How does a small helical protein grip a surface where greasy side chains, exposed backbone and charged groups lie side by side? Covering the nonpolar parts is favorable, but any polar group stripped of water along the way needs a new partner. That is the problem at this site on a sulfite reductase from Desulfobacterales, whose sequence here may be a single domain of the enzyme.

Target: MAEATFQGKTFTIDEDGFLEDYETGKCEEWIQFVKDQEGIDELNDEHRKVLNVLQDYYEKNGIAPMVRVLSKVTKFKLKHIYELFPSGPGKGACKMAGLPKPTGCV

Starting minibinder, 88 residues: SWRRRLRRLIRYLKENAHLLSKAGRRQYLYLIQLDGLPDITKRAAAEEVEAFIRNWEEIRRKSRSPAERRIAAEAIRRLREILRELRQ

Computed backbone of the complex, before any changes:
């Protein structure tokens, strides 16, 4: 296991840089850490909607939504989600939301 | 139809859910998500099914449970049937 530190807070991460434990490591500092990695200047309301949907869905269902489910629930087209998150819904949005590394969705 | 085959696979996995690891249960839940997309195209569904096959192959390789390995093998077989229908 590896560690990352951002703004005085330490996170345990897997080998691909995802949080090891959603409940103990999910926080605004983590979101900002991944935002900086993505090169996003500031998170707008659309970014926040995607993150909230991901976190809410994961908390209710125990897995991240598939990309097409995310698109349906947010009402954002896949292209727009990629515009918001340059690394895409998995490595970008799911990672920023604090979800574990996706194992079966794009 | 491929959707009927998908629902039969979901039922099979539901009946065997107690024998699945966390990874296996997660894959079962992804199949339910696919079933919940009534407007998905055959091309997009085939892409998802291809990913599911890869994930079940990993489960079969890594699982220490003979029962789970057998379930994974059956899931792969049924997913390949679904994939063939999607590509017609």
């Amino acid at each position: 296991m590896a560690e990352a530190t951002f703004q005085g807070k330490t996170f345990t991460i897997d080998e691909d840089g995802f949080l090891e434990d959603y409940e103990t490591g999910k926080c605004e500092e983590w979101i900002q850490f991944v935002k900086d990695q993505e090169g996003i200047d500031e998170l707008n309301d659309e970014h926040r909607k995607v993150l909230n949907v991901l976190q809410d869905y994961y908390e209710k269902n125990g897995i991240a939504p598939m990309v097409r489910v995310l698109s349906k629930v947010t009402k954002f087209k896949l292209k727009h989600i990629y515009e918001l998150f340059p690394s895409g819904p998995g490595k970008g949005a799911c990672k920023m939301a604090g979800l574990p590394k996706p194992t079966g969705c794009v | 139809s491929w959707r009927r085959r998908l629902r039969r696979l979901i039922r099979y996995l539901k009946e065997n859910a107690h024998l699945l690891s966390k990874a296996g249960r997660r894959q079962y839940l992804y199949l339910i998500q696919l079933d919940g997309l009534p407007d998905i195209t055959k091309r997009a569904a085939a892409e998802e099914v291809e990913a599911f096959i890869r994930n079940w192959e990993e489960i079969r390789r890594k699982s220490r449970s003979p029962a789970e390995r057998r379930i994974a093998a059956e899931a792969i077989r049924r997913l390949r049937e679904i994939l063939r229908e999607l590509r017609q």

All structures here are computed rather than measured, as is every verdict on whether binding rises, falls or holds steady. Each round makes one edit to the parent, meaning the best design so far.

## Round 1: R26D

Binder Arg26, in helix 2, rests against target Ile63. If we swap in R26D, does the binder hold onto the target any differently?

Prediction: Yes, it holds on better. Asp26 keeps the Ile63 contact and hydrogen-bonds to target Thr103, while binder Gln27 loses its own bond to Thr103 and binder Tyr30 gains contact with target Val106. A short hydrogen-bond acceptor probably suits this loop better than a long cation. R26D is carried forward.

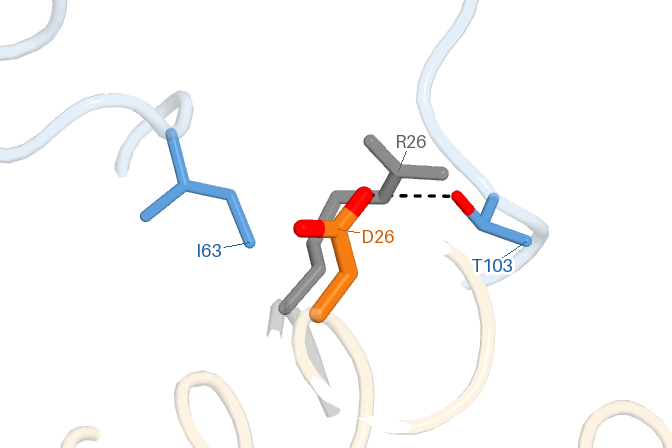
R26D, with the old side chain in gray, the new one in orange, and target Ile63 and Thr103 in blue. Only one of the repeated predictions is pictured each time, with dashes for its possible hydrogen bonds; some don't hold up in repeat predictions, and the text doesn't count them.

## Round 2: D26F

Binder Asp26 now touches target Ile63 and hydrogen-bonds to Thr103. Is D26F an upgrade?

Prediction: No, a downgrade. Phe26 lies against both residues but cannot make the hydrogen bond, which suggests that the polar link is worth more here than extra nonpolar surface.

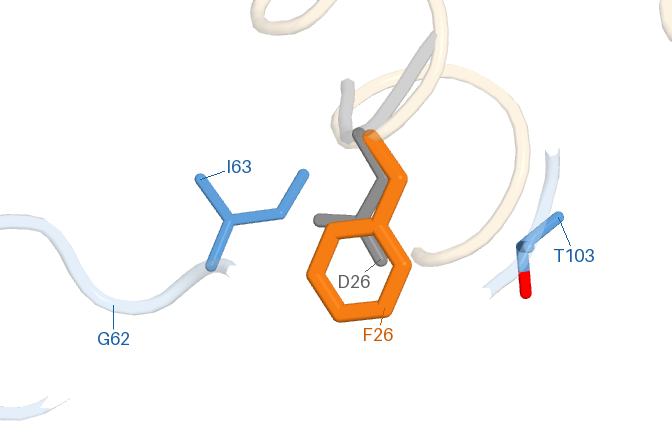
D26F beside target Gly62, Ile63 and Thr103.

## Round 3: F52W

Binder Phe52, in helix 3, sits against target Met66 and Cys105. Is it true that F52W would leave binding unaffected?

Prediction: No, binding would drop. Trp52 keeps Met66 but loses Cys105, which also parts from binder Tyr30 and meets binder Glu48 instead. The larger indole may fit this space less well than a phenyl ring.

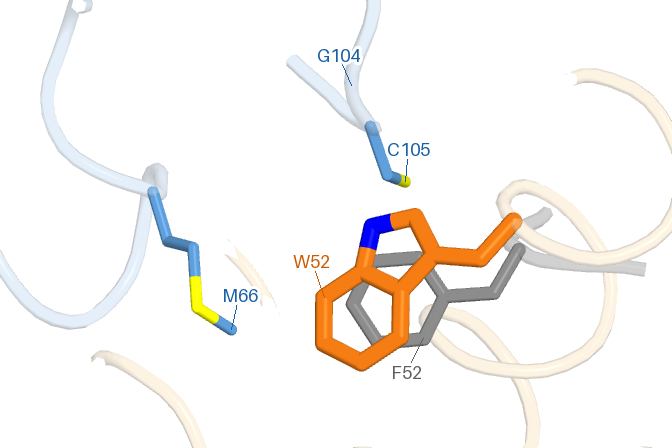
F52W with target Met66, Gly104 and Cys105.

## Round 4: P38E

Binder Pro38 lies in the loop between helices 2 and 3 and has no lasting contact with the target. How does P38E stack up against the parent on binding?

Prediction: Ahead of it. Glu38 finds no regular partner either, so the contacts do not explain the gain. A change in loop flexibility or a distant attraction to the target's positive charges is possible. The parent becomes R26D/P38E.

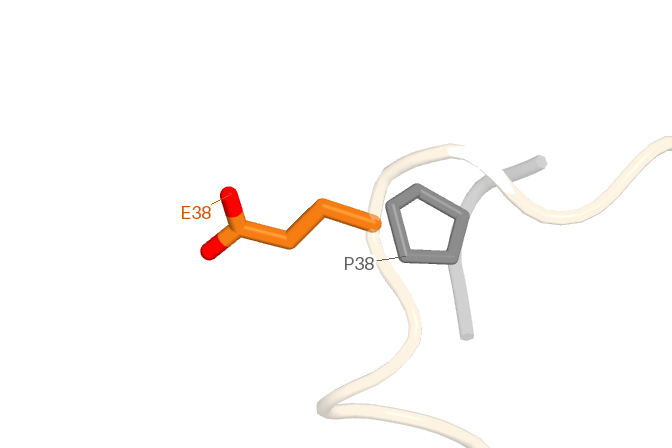
P38E, with no target residue near enough to be drawn.

## Round 5: F52H

The ring of binder Phe52 still meets target Met66 and Cys105. True or false: F52H strengthens binding.

Prediction: False; binding gets much weaker. His52 retains Cys105 but gives up Met66. The smaller, more polar imidazole is probably a poor partner for a greasy methionine side chain.

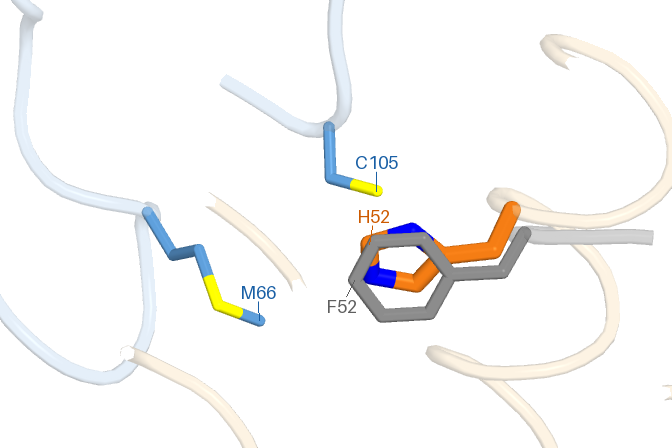
F52H next to target Met66 and Cys105.

## Round 6: Y30Q

Binder Tyr30, in helix 2, leans on target Ile63 and Met66. Which direction does binding move with Y30Q?

Prediction: Steeply downward. Gln30 touches both residues and adds target Cys105, so the list of partners does not account for the fall. A flexible amide may simply cover nonpolar surface less well than a broad aromatic ring.

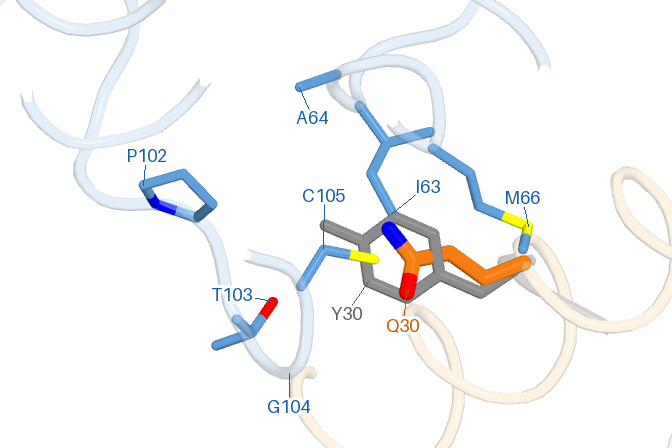
Y30Q among target residues including Ile63, Met66 and Cys105.

## Round 7: E47D

Binder Glu47, in helix 3, forms a salt bridge with target Arg68. With E47D swapped in, does the binder hold on any differently?

Prediction: Yes, its hold loosens. Asp47 has no consistent contact with the target. It carries the same charge but is one methylene shorter, apparently too short to reach the arginine.

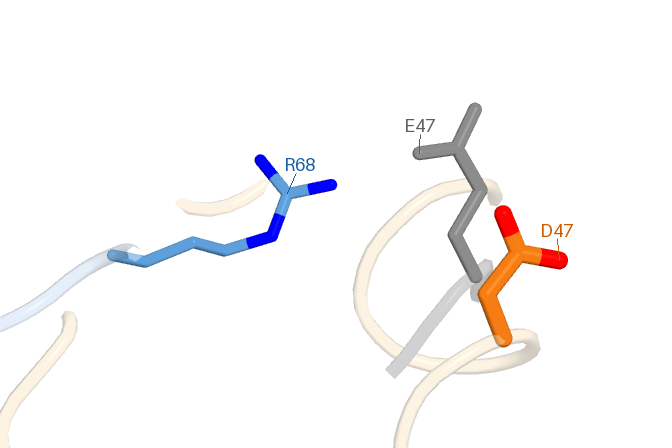
E47D and target Arg68.

## Round 8: Y30V

In the parent, binder Tyr30 lies across target Ile63 and Met66. Is Y30V an upgrade?

Prediction: No, a downgrade. Val30 only grazes those residues, and binder Glu48 loses its packing against target Arg68. Valine is nonpolar, but it seems too small to fill the space the ring leaves.

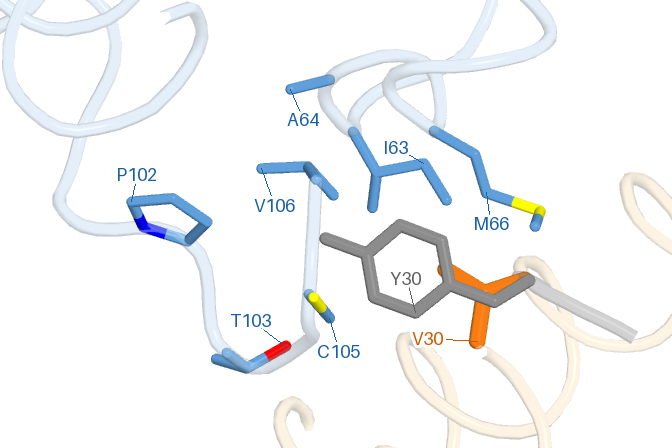
Y30V with nearby target residues, including Ile63, Met66 and Val106.

## Round 9: L34K

Binder Leu34, in helix 2, just brushes target Met66. Would L34K leave binding unaffected?

Prediction: No, binding would drop sharply. The variant cannot be placed reliably on the target, so its contacts are unknown. Lysine may bring a charge into a nonpolar part of the interface, or it may disturb the binder's own packing.

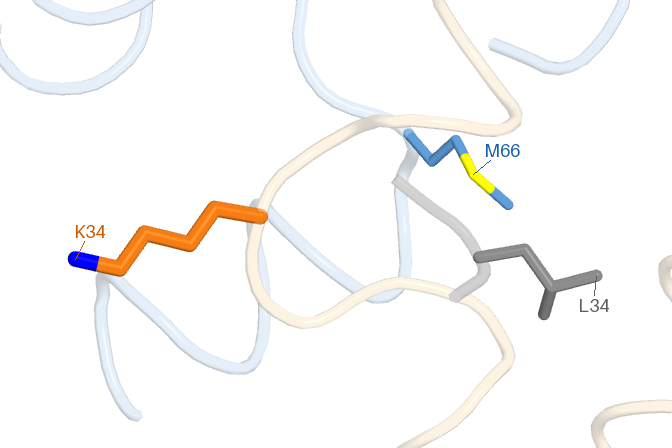
L34K laid onto the parent's pose, near target Met66.

## Round 10: Y30L

Binder Tyr30 has target Ile63 and Met66 as its partners. How does Y30L compare with the parent on binding?

Prediction: Behind it. Leu30 reaches Ile63 but not Met66, and a hydrogen bond gained between binder Gln33 and target Tyr57 does not make up the difference. Hydrophobicity alone appears insufficient, and tyrosine's length and flat shape probably matter too.

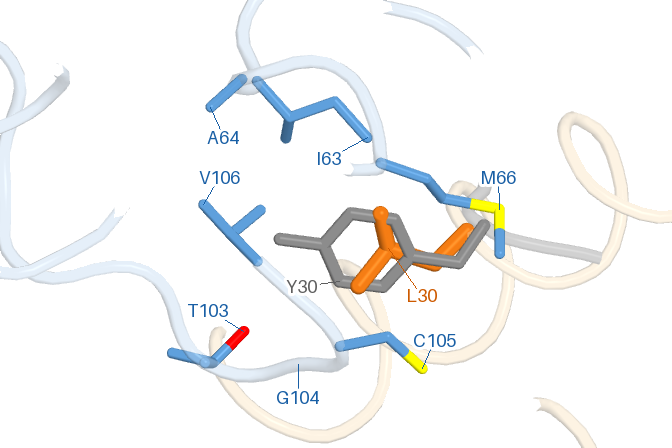
Y30L amid target residues including Ile63, Ala64 and Met66.

## Round 11: I40W

Ile40, in the binder's loop, makes glancing contact with target Arg68. True or false: I40W strengthens binding.

Prediction: False; binding gets weaker. Trp40 settles against Arg68, and binder Leu37 picks up target Lys72, so the contacts leave the loss unexplained. Accommodating the bulky ring might strain the loop.

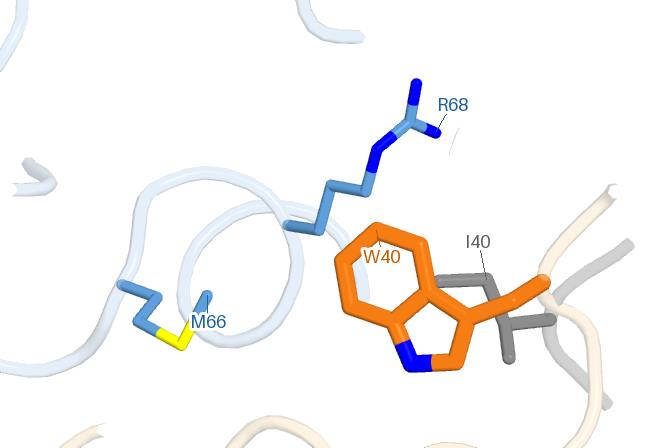
I40W beside target Met66 and Arg68.

## Round 12: E48D

Binder Glu48, in helix 3, contacts target Met66 and Arg68 and forms a salt bridge with the latter. Which way does binding move with E48D?

Prediction: Upward. Asp48 preserves all these interactions, and binder Asn55 comes into contact with target Gly104. The shorter acid may make the same bridge with less flexibility to give up, or let the helix sit closer. The substitution that breaks a bridge at position 47 thus keeps one at 48. The parent becomes R26D/P38E/E48D.

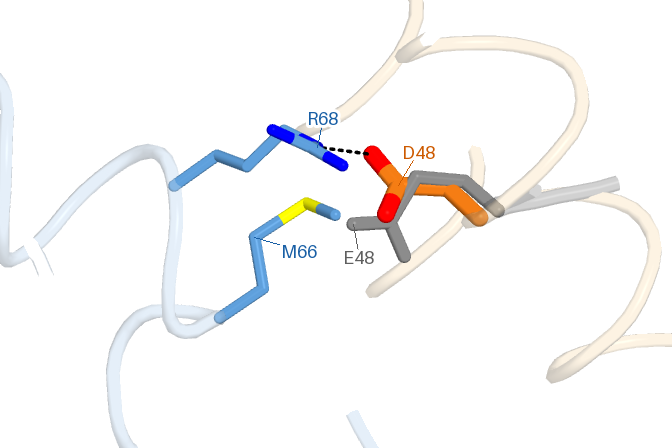
E48D with target Met66 and Arg68.

## Round 13: K22R

Binder Lys22, in helix 2, has no regular partner on the target. If we swap in K22R, does the binder's hold change?

Prediction: Not really; it is about the same as before. Arg22 touches target Pro100 and hydrogen-bonds to the backbone of target Lys101. The cost of pinning down a long, well-hydrated side chain may cancel the benefit. The parent keeps Lys22.

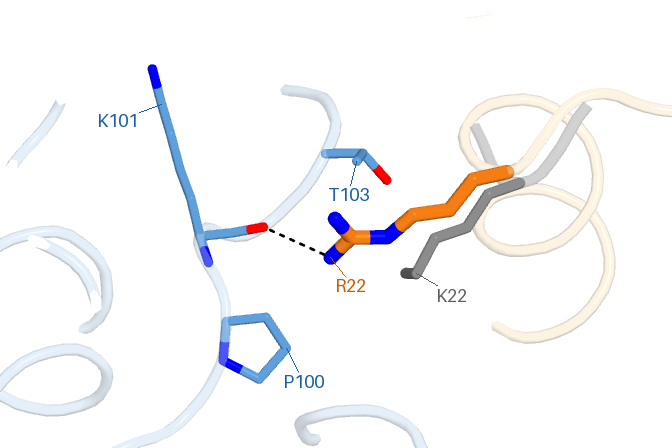
K22R near target Pro100, Lys101 and Thr103.

## Round 14: F52S

In the current parent, binder Phe52 nestles against target Met66 and Val106. Is F52S an upgrade?

Prediction: No, a large downgrade. Ser52 falls out of steady contact, and binder Tyr30 loses target Ile63. Binder Gln33 gains a hydrogen bond to target Tyr57 and binder Leu37 meets Met66, but these do not compensate. Removing the ring likely leaves a nonpolar patch poorly covered.

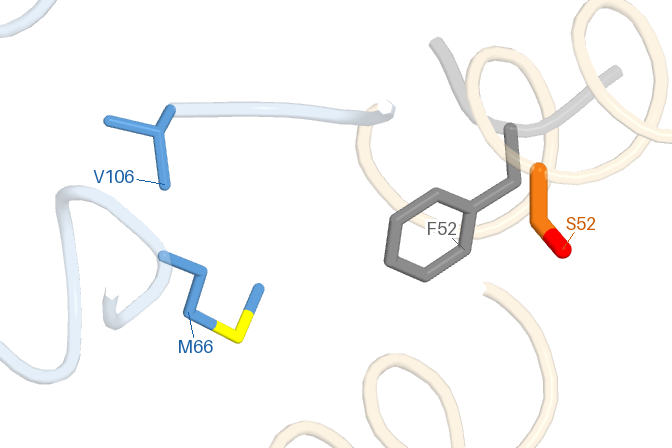
F52S facing target Met66 and Val106.

## Round 15: I40V

Binder Ile40 now lies against target Arg68. Is it true that I40V would leave binding unaffected?

Prediction: Yes, essentially unaffected. Val40 only skims the arginine, which suggests that close packing at this spot contributes little. The parent retains Ile40.

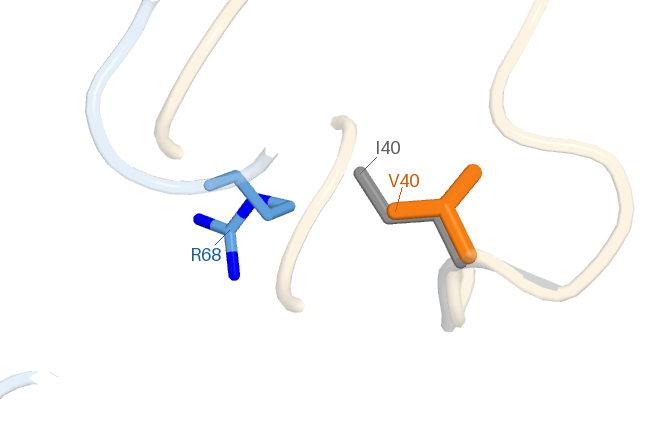
I40V alongside target Arg68.

## Round 16: Y30V

With Asp48 in the parent, binder Tyr30 contacts target Ile63 and Val106. How does Y30V stack up against this parent?

Prediction: Far behind it. Val30 touches target Met66 in place of those two, and binder Leu37 also gains Met66. Valine again seems unable to span what the ring covers. The penalty is larger than in round 8, a sign that an edit's cost can depend on the surrounding design.

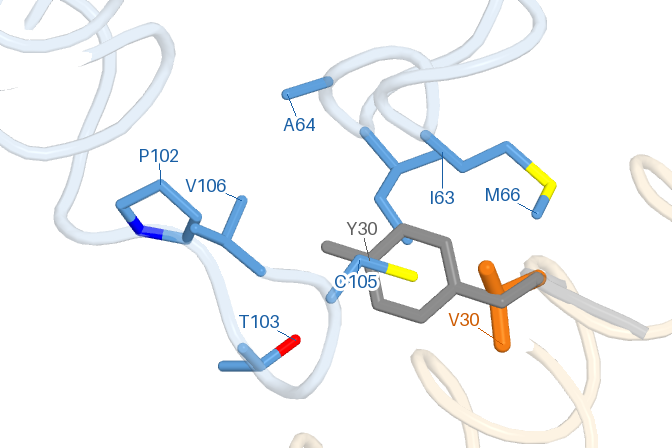
Y30V with target residues including Ile63, Met66 and Val106.

## Round 17: Q33N

Binder Gln33, in helix 2, fits against target Tyr57, Pro65 and Met66 and hydrogen-bonds to the backbone of Ala64 and Met66. True or false: Q33N strengthens binding.

Prediction: False; binding gets far weaker. No trustworthy bound arrangement emerges, so new contacts cannot be assigned. Hydrogen bonds to backbone demand precise distances and angles, and asparagine probably holds its amide too far back to make them.

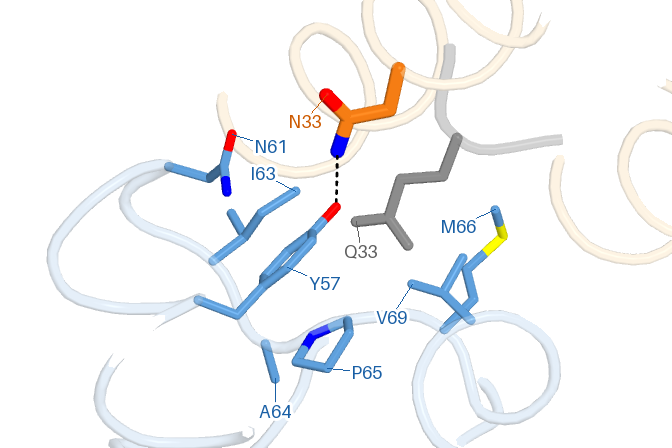
Q33N among target residues including Tyr57, Ala64, Pro65 and Met66.

## Round 18: N55A

Binder Asn55, in helix 3, rests on target Gly104. In which direction does N55A move binding?

Prediction: Downward. Ala55 scarcely reaches the glycine. Because glycine has no side chain to offer, the binder must supply the reach, and a methyl group appears too short. Asn55 stays.

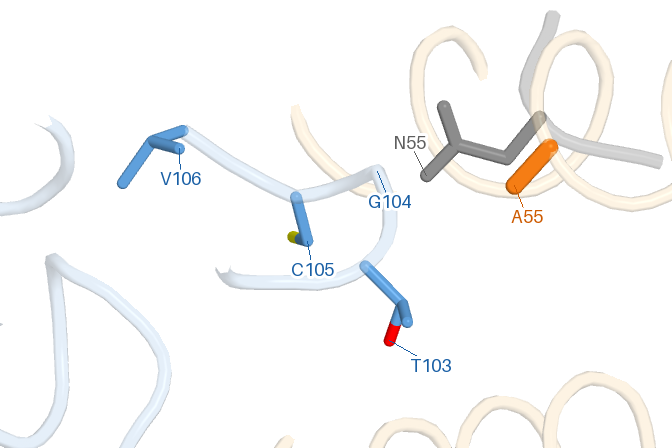
N55A beside target Thr103, Gly104, Cys105 and Val106.

## Which design comes out best?

The best is R26D/P38E/E48D. It is predicted to bind far better than the starting design, and its interface is modelled with confidence.

Final sequence: SWRRRLRRLIRYLKENAHLLSKAGRDQYLYLIQLDGLEDITKRAAAEDVEAFIRNWEEIRRKSRSPAERRIAAEAIRRLREILRELRQ

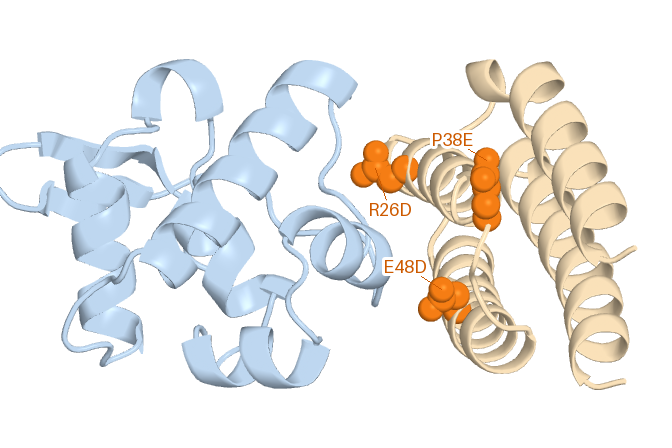
The whole final complex, with the target in pale blue, the binder in pale orange and the side chains changed by R26D/P38E/E48D as orange spheres.

## What does this target want from a binder?

The predictions favor aromatic cover for the nonpolar surface formed by target Ile63, Met66 and Val106. Binder Tyr30 outperforms glutamine, valine and leucine, while binder Phe52 outperforms tryptophan, histidine and serine. Alongside them, the models favor glutamine at binder position 33, long enough to hydrogen-bond to the target backbone at Ala64 and Met66, and leucine over lysine at 34.

Around that core, they favor polar side chains of matched length. On the binder, that means Asp26 for target Thr103, Asn55 for target Gly104, and a longer Glu47 with a shorter Asp48 for target Arg68. Glutamate is also preferred to proline at binder position 38, although no direct contact shows why.

The predictions argue against replacing either aromatic ring, shortening binder Gln33, Glu47 or Asn55, or putting a bulky ring at binder position 26 or 40. Binder position 22 tolerates arginine and position 40 tolerates valine, with no expected gain. Added contacts alone do not reliably improve predicted binding, so a side chain is better judged by how its length, shape and polarity suit the surface it faces.